# A minibinder against a phage protein

The target was a phage protein from bacteria.

Target sequence: MSILSGVLVTRVTHGYGVSRKSGSPVPYDFAQVEYLAPANNVNKPECNITSWGYEVRQLALRNDAATIKELSDCPKLVAVDLVLEADPSNPTRNVVVAFQATKKPL

Starting binder sequence: SLASIIAKAINSNYSPAQAAALGRAFLREAEADLRGKSEQSLSRDGGQSKDEIRSMIRETRAFLRQIKAAPEDEDLADRFQNKLQDFFLAD

Here is the predicted structure of the unmutated complex.
């Protein structure tokens, strides 16, 4: 379990249906959280890029009804902490399982 | 066929190395569909046109070049995954 502190959630999505973009029907069901994180800087010997502002990032949301409902109620564009766990289907990546009031505002 | 990778492409929670593997799989399946299917067959029932598939192939090849130069760039991989998800979602 880990904490992603002080991020601004922009959108929580649960998408499901049938994709026909391959030319045949394929069912889908996914959940995700999009948030703003400070913009990346690049500081390499031959490439120096400083950015001020934010980038949209995303994390998978644990795809069960209780978690989706909890995160759907997450305040948007207000600093929160996201609670992360390893994704059972891909343990090198995290999924969002909850949110809490931020302890260290940006 | 492209149908074989849709579930992975839509449920994008992958590391940079995994996103690169997904990109390579997309190229294989997309190129196979371009060779083996008619425009009518691919675009039936709201599917992609060949031009749309070719455009996404170009984007995928660009991603694969970029991620090779920056193998741990999570932002680059996330942006590619978002583009690929959008490619497969209805609308």
């Amino acid at each position: 379990m880990s904490i992603l502190s002080g991020v601004l959630v922009t959108r929580v999505t649960h998408g499901y249906g049938v994709s026909r973009k391959s030319g045949s029907p394929v069912p889908y069901d996914f959940a995700q959280v999009e948030y703003l994180a400070p913009a990346n800087n690049v500081n390499k010997p031959e490439c120096n890029i400083t950015s001020w502002g934010y980038e949209v990032r995303q994390l998978a949301l644990r795809n069960d009804a209780a978690t989706i409902k909890e995160l759907s109620d997450c305040p948007k564009l207000v600093a929160v902490d996201l609670v992360l766990e390893a994704d059972p289907s891909n343990p090198t990546r995290n999924v969002v399982v909850a949110f809490q009031a931020t302890k260290k505002p940006l | 066929s492209l149908a074989s990778i849709i579930a992975k492409a839509i449920n994008s929670n992958y590391s940079p190395a995994q996103a690169a593997a997904l990109g390579r799989a997309f190229l294989r399946e997309a190129e196979a569909d371009l060779r083996g299917k008619s425009e009518q067959s691919l675009s039936r029932d709201g599917g992609q046109s060949k031009d749309e598939i070719r455009s996404m192939i170009r984007e995928t090849r660009a991603f694969l070049r970029q991620i090779k130069a920056a193998p741990e760039d999570e932002d680059l991989a996330d942006r590619f995954q978002n583009k690929l998800q959008d490619f497969f979602l209805a609308d």

The structures and binding effects described here, however plausible, were computed rather than measured.

## Round 1: N11H/R44L

Predicted binding strength for N11H/R44L seemed level with that of the starting design, which was retained. In helix 1, N11 had only grazed the target, whereas histidine lay against target Y28 and hydrogen-bonded to the D29 backbone. Binder position 44, in helix 3, made little contact either way. Hydrogen bonds to target S19, K21 and Q32 disappeared, perhaps offsetting the gain.

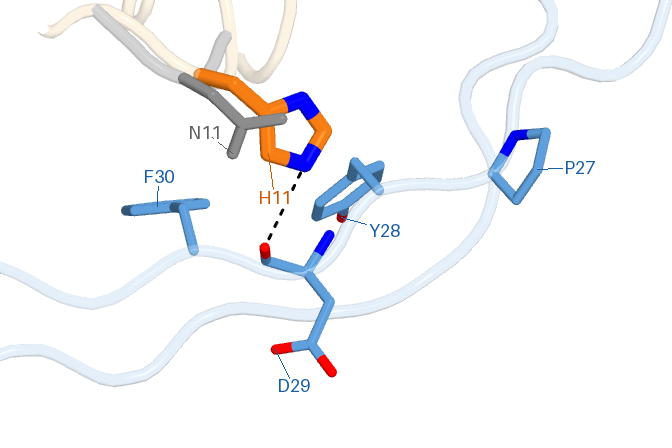
N11H beside target P27, Y28, D29 and F30, with the old side chain gray, the new one orange and target residues blue. In every panel, a dashed line is a polar contact in that particular model; a bond that most other predictions lack is treated as absent in the text.

## Round 2: I6L

The I6L variant was predicted to associate about as readily as the starting design and was set aside. Both isomers rested on target S19, S22 and V26 from helix 1, suggesting that this patch accepted either branching pattern.

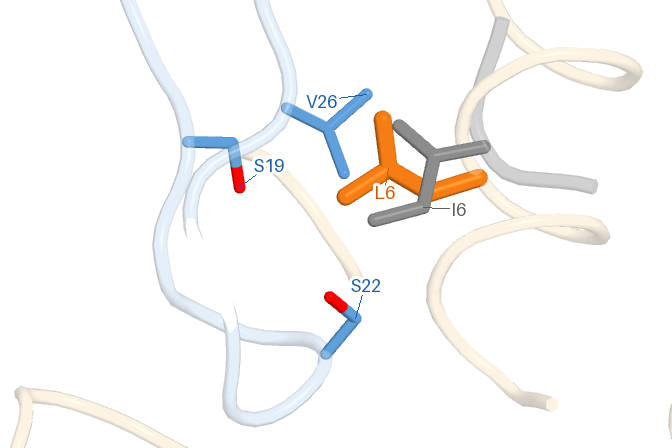
I6L beside target S19, S22 and V26.

## Round 3: D45E

Against the starting design, D45E roughly tied on predicted affinity and was not kept. In helix 3, aspartate had brushed target R20, while the longer glutamate reached target G23. Contacts with target K21, S22 and Q58 were lost elsewhere, possibly cancelling any benefit.

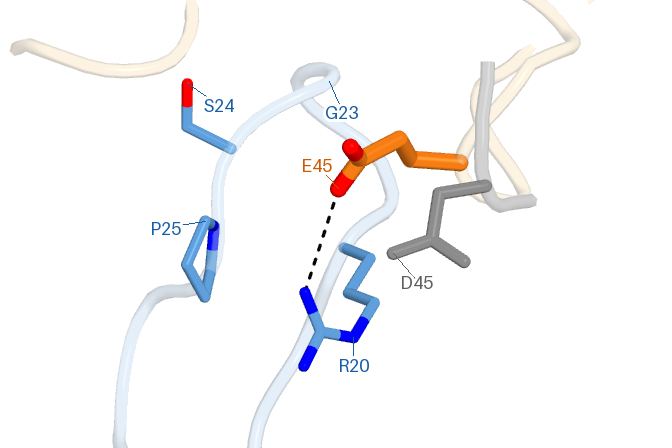
D45E beside target R20, G23, S24 and P25.

## Round 4: S41T

The computed verdict on S41T was essentially unchanged binding, so the starting design stood. In helix 3, serine had skimmed target G23, and threonine found no lasting contact. Its extra methyl group probably lay too far away to matter.

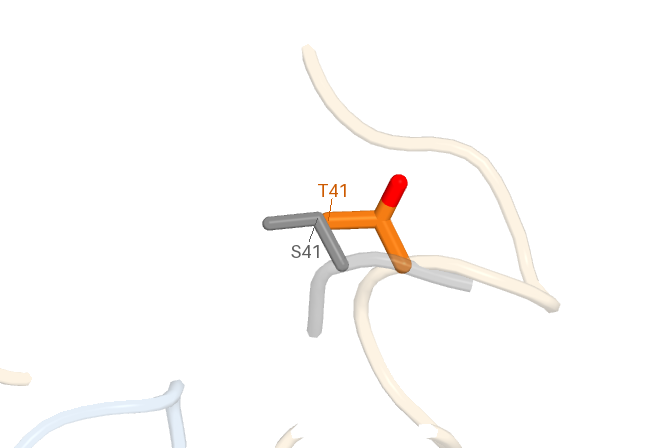
S41T, with no target residue near enough to be drawn.

## Round 5: A3P

With A3P in place, the target was predicted to be engaged better, and this variant became the best design so far. Alanine had hovered near target S22, S24 and V26, whereas proline settled against S22. Binder N11 also gained contacts with target Y28 and D29, though these had appeared before without benefit. Proline is well tolerated in a helix's first turn, and may have stiffened the start of helix 1 while adding contact surface.

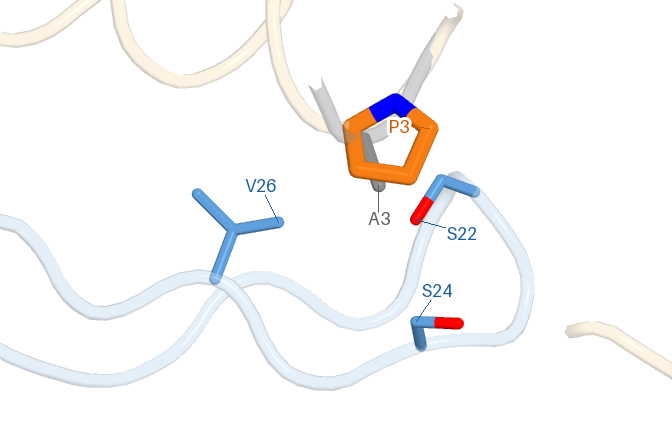
A3P beside target S22, S24 and V26.

## Round 6: N13Q

Predicted binding strength for N13Q was far lower than for the best design so far, and the edit was dropped. From the loop after helix 1, N13 had rested on target A60 and R93 and hydrogen-bonded to D87, N90, R93 and N94. Glutamine kept much of this and added a bond to the target A60 backbone, but lost those to D87 and R93. One extra methylene apparently put the amide out of register.

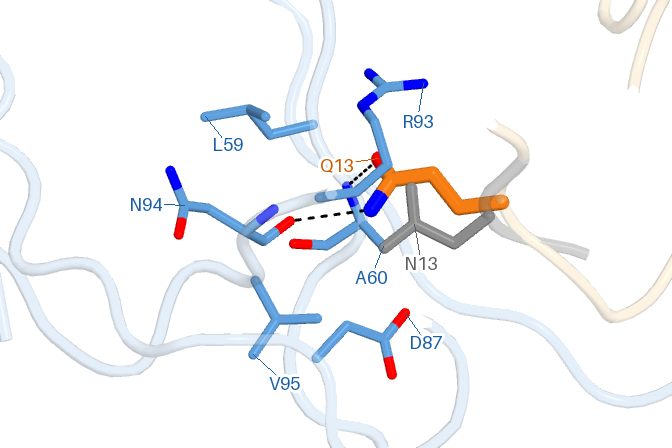
N13Q beside target L59, A60, D87, R93, N94 and V95.

## Round 7: D78S

The D78S variant was expected to associate less readily than the best design so far and was discarded. D78, in helix 5, had formed a salt bridge with target R93, whereas neutral serine scarcely reached target R57 and Q58. Binder N13 also lost its hydrogen bond to target R93. The missing charge was the likely cost on this arginine-bearing surface.

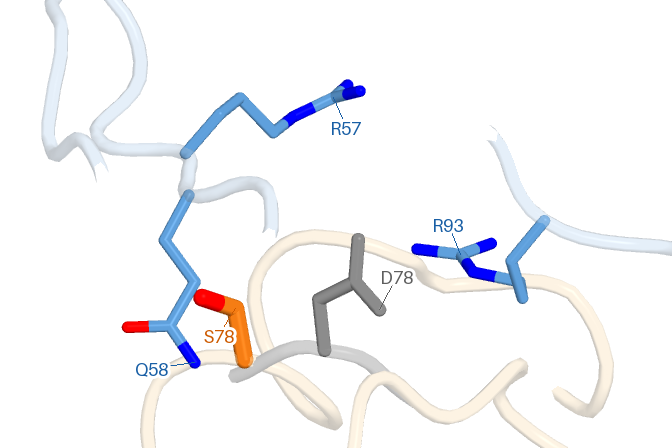
D78S beside target R57, Q58 and R93.

## Round 8: Y14L

Against the best design so far, Y14L won on predicted affinity and was carried forward with A3P. This loop position hydrogen-bonded to target R93 through its backbone with either side chain, so its own contacts did not explain the gain. Elsewhere, binder E74 came to rest against target R93, while binder N13 lost its hydrogen bond to that arginine.

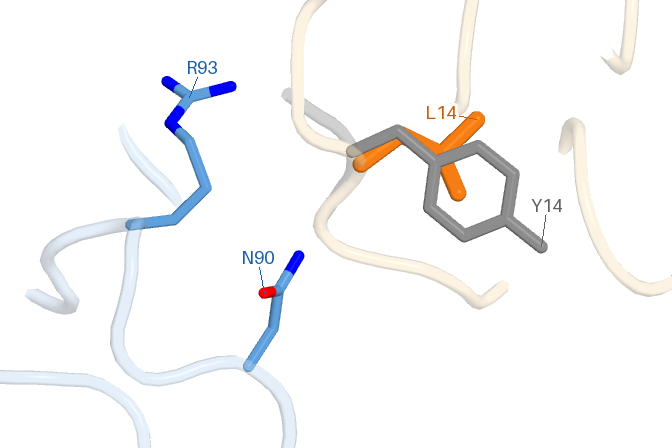
Y14L beside target N90 and R93.

## Round 9: L14F/L89A

The computed verdict on L14F/L89A was much weaker binding, and neither edit was kept. Phenylalanine preserved the loop's backbone bond to target R93. In helix 5, alanine still touched target Y28, as L89 had, and added a backbone hydrogen bond to it, but binder N11 lost contact with target P27 and Y28. Reduced nonpolar bulk beside the aromatic ring may have hurt, although the two edits' effects could not be separated.

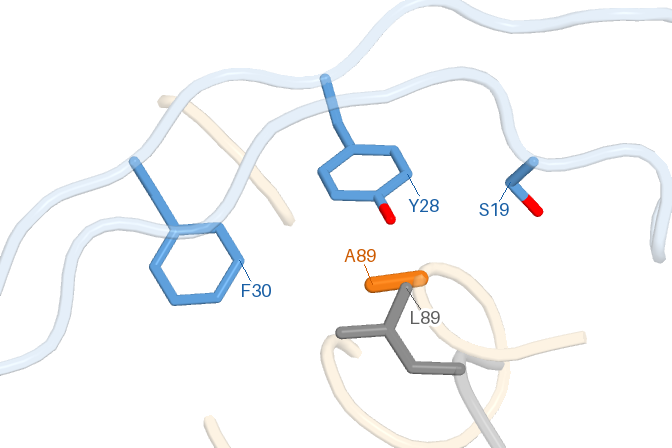
L89A beside target S19, Y28 and F30.

## Round 10: L89W

With L89W in place, modelled engagement of the target was far worse than for the best design so far, so leucine stayed. Leucine had lain against target Y28. Tryptophan covered both Y28 and F30, but binder I10 and Q85 lost their hold on target F30. The bulky indole seemed to crowd out its neighbors.

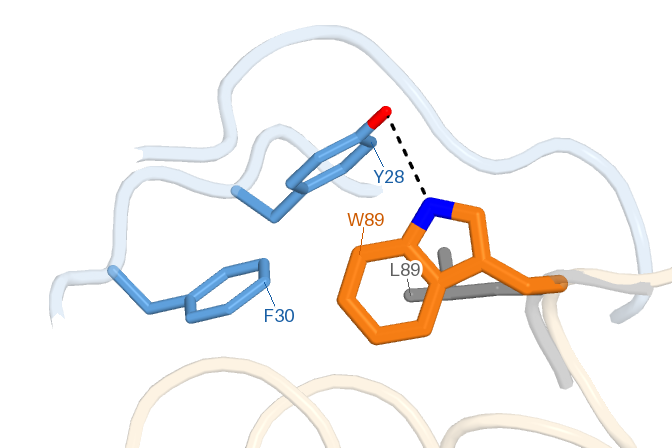
L89W beside target Y28 and F30.

## Round 11: D78H

Predicted binding strength for D78H was lower than for the best design so far, and aspartate was retained. Histidine preserved the contact with target Q58 but not the salt bridge to R93. Together with the serine result, this pointed to a need for negative charge.

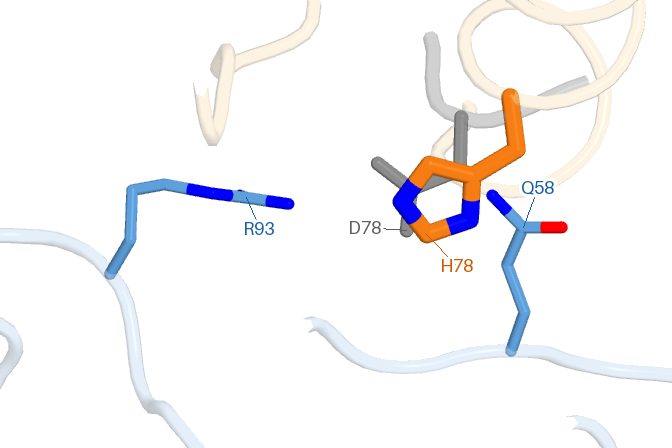
D78H beside target Q58 and R93.

## Round 12: G46Y

The G46Y variant was predicted to associate about as readily as the best design so far and was not adopted. The loop glycine had only grazed target K21, while tyrosine lay across target S22 and G23. This added contact, perhaps too peripheral, brought no evident advantage.

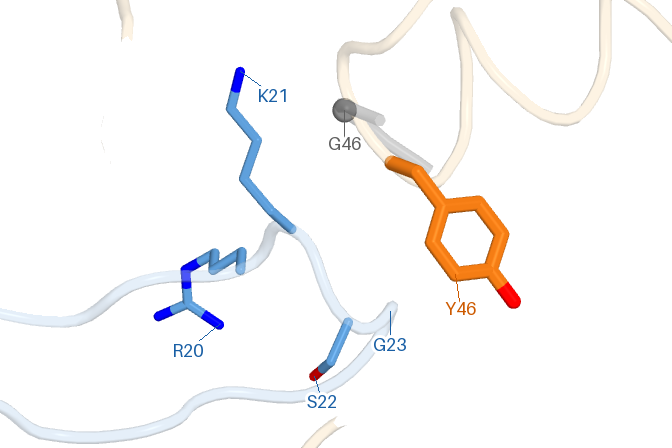
G46Y beside target R20, K21, S22 and G23.

## Round 13: N13W/D78S

Against the best design so far, N13W/D78S lost heavily on predicted affinity and was rejected. The variant could not be placed reliably on the target, leaving its contacts unknown. The edits removed both the loop's hydrogen-bonding amide and a helix 5 carboxylate paired with target R93. D78S alone had cost less in an earlier background, suggesting that tryptophan added to the damage.

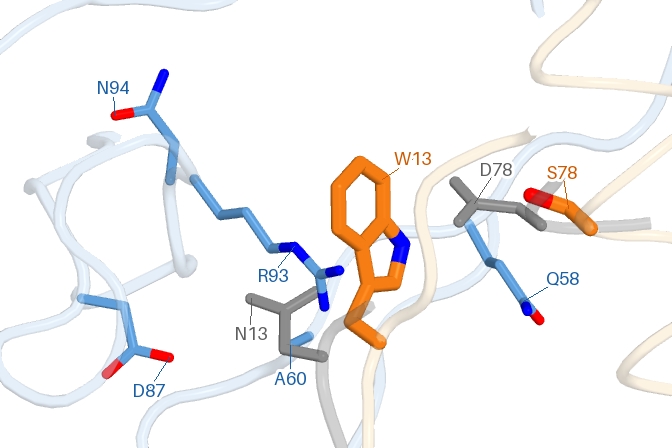
N13W/D78S with target Q58, A60, D87, R93 and N94.

## Round 14: E74W

The computed verdict on E74W was sharply worsened binding, so glutamate remained. E74, in helix 5, had lain against target R93 and formed a salt bridge with it. Tryptophan touched target T92 and R93 but offered no charge, and binder N82 lost its hydrogen bond to target Q58. Aromatic surface appeared a poor substitute for the ion pair.

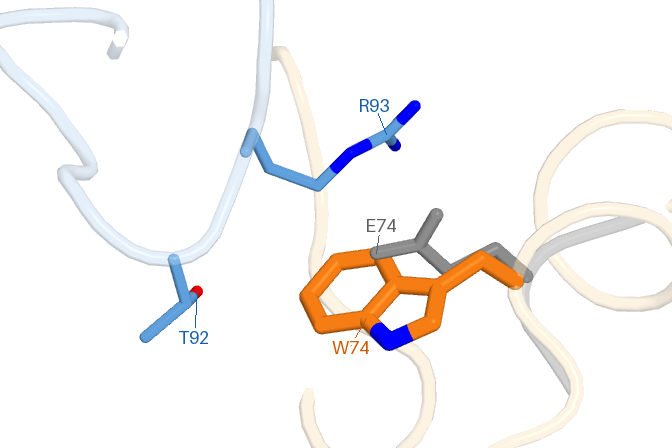
E74W beside target T92 and R93.

## Round 15: I10L/Q85R

With I10L/Q85R in place, the target was predicted to be engaged better than by the best design so far, and both edits were carried forward. In helix 1, leucine kept isoleucine's contact with target Y28 but gave up F30. In helix 5, arginine lay on target F30 as glutamine had and added a hydrogen bond to Q32. Its long stem and polar tip plausibly suited that pair, but neither edit was tested alone.

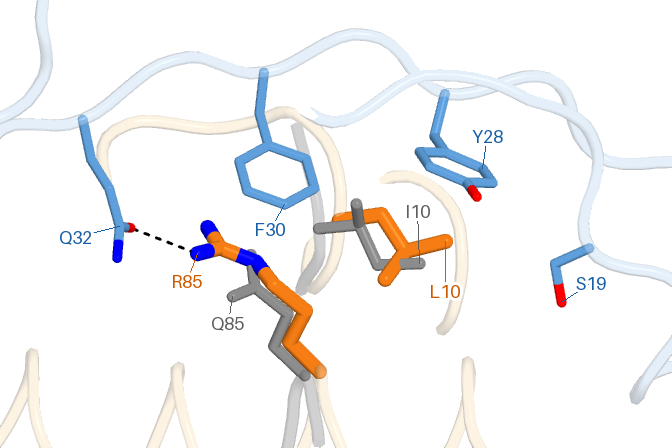
I10L/Q85R beside target S19, Y28, F30 and Q32.

## Round 16: L10V/F87D

Predicted binding strength for L10V/F87D was lower than for the best design so far, and both edits were dropped. Valine still met target Y28, and binder position 87, in helix 5, remained marginally in touch with target K21. Binder I6, however, lost contact with target K21 and V26. Valine's smaller size may have shifted helix 1, or aspartate may have unsettled helix 5.

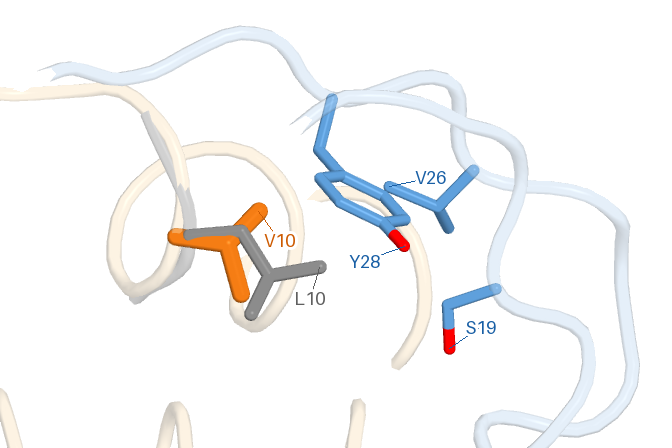
L10V beside target S19, V26 and Y28.

## Round 17: L10M/D75E

The L10M/D75E variant was expected to associate about as readily as the best design so far and was not kept. Methionine reached target F30 as well as Y28. In helix 5, glutamate preserved aspartate's salt bridge to target R57 and added a hydrogen bond to N40, but approached the like charge of target E55. Repulsion may have balanced the new contacts.

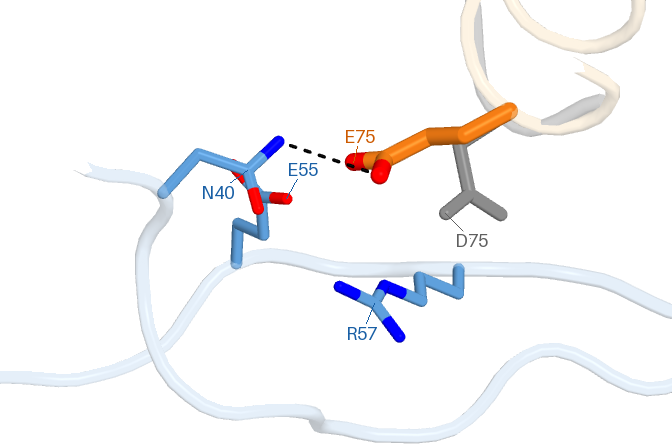
D75E beside target N40, E55 and R57.

## The best design and what the target favored

The best design overall carried A3P/I10L/Y14L/Q85R. It was predicted to bind far better than the starting design, through a confidently modelled interface.

Final binder sequence: SLPSIIAKALNSNLSPAQAAALGRAFLREAEADLRGKSEQSLSRDGGQSKDEIRSMIRETRAFLRQIKAAPEDEDLADRFQNKLRDFFLAD

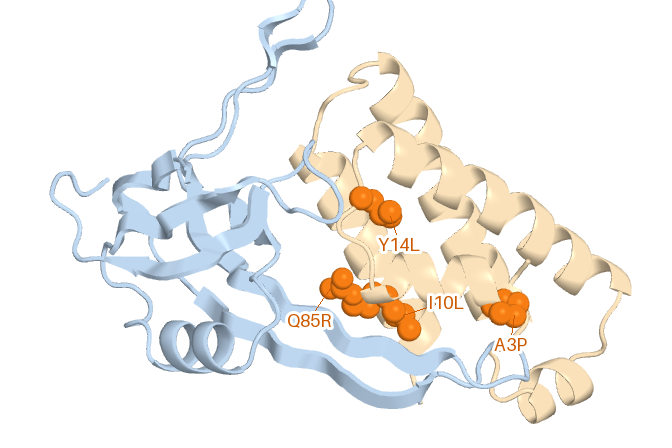
The final complex, with the target pale blue, the binder pale orange and side chains that differ from the start as orange spheres.

The predictions favored precise polar recognition around target R93. This meant asparagine at binder position 13, bonding to target D87 and N94, and carboxylates at binder positions 74 and 78. Either acidic side chain at binder position 75 could pair with target R57.

Over target Y28 and F30, they favored medium-sized aliphatic groups: leucine at binder position 89, and leucine at 10 together with arginine at 85, which also reached target Q32. Proline was preferred at binder position 3 and leucine at 14, while isoleucine or leucine served at 6.

The predictions argued against lengthening binder N13, removing the charge of E74 or D78, and enlarging L89 to tryptophan or, less certainly, shrinking it to alanine. Extra contacts from binder positions 45 and 46 offered no predicted benefit.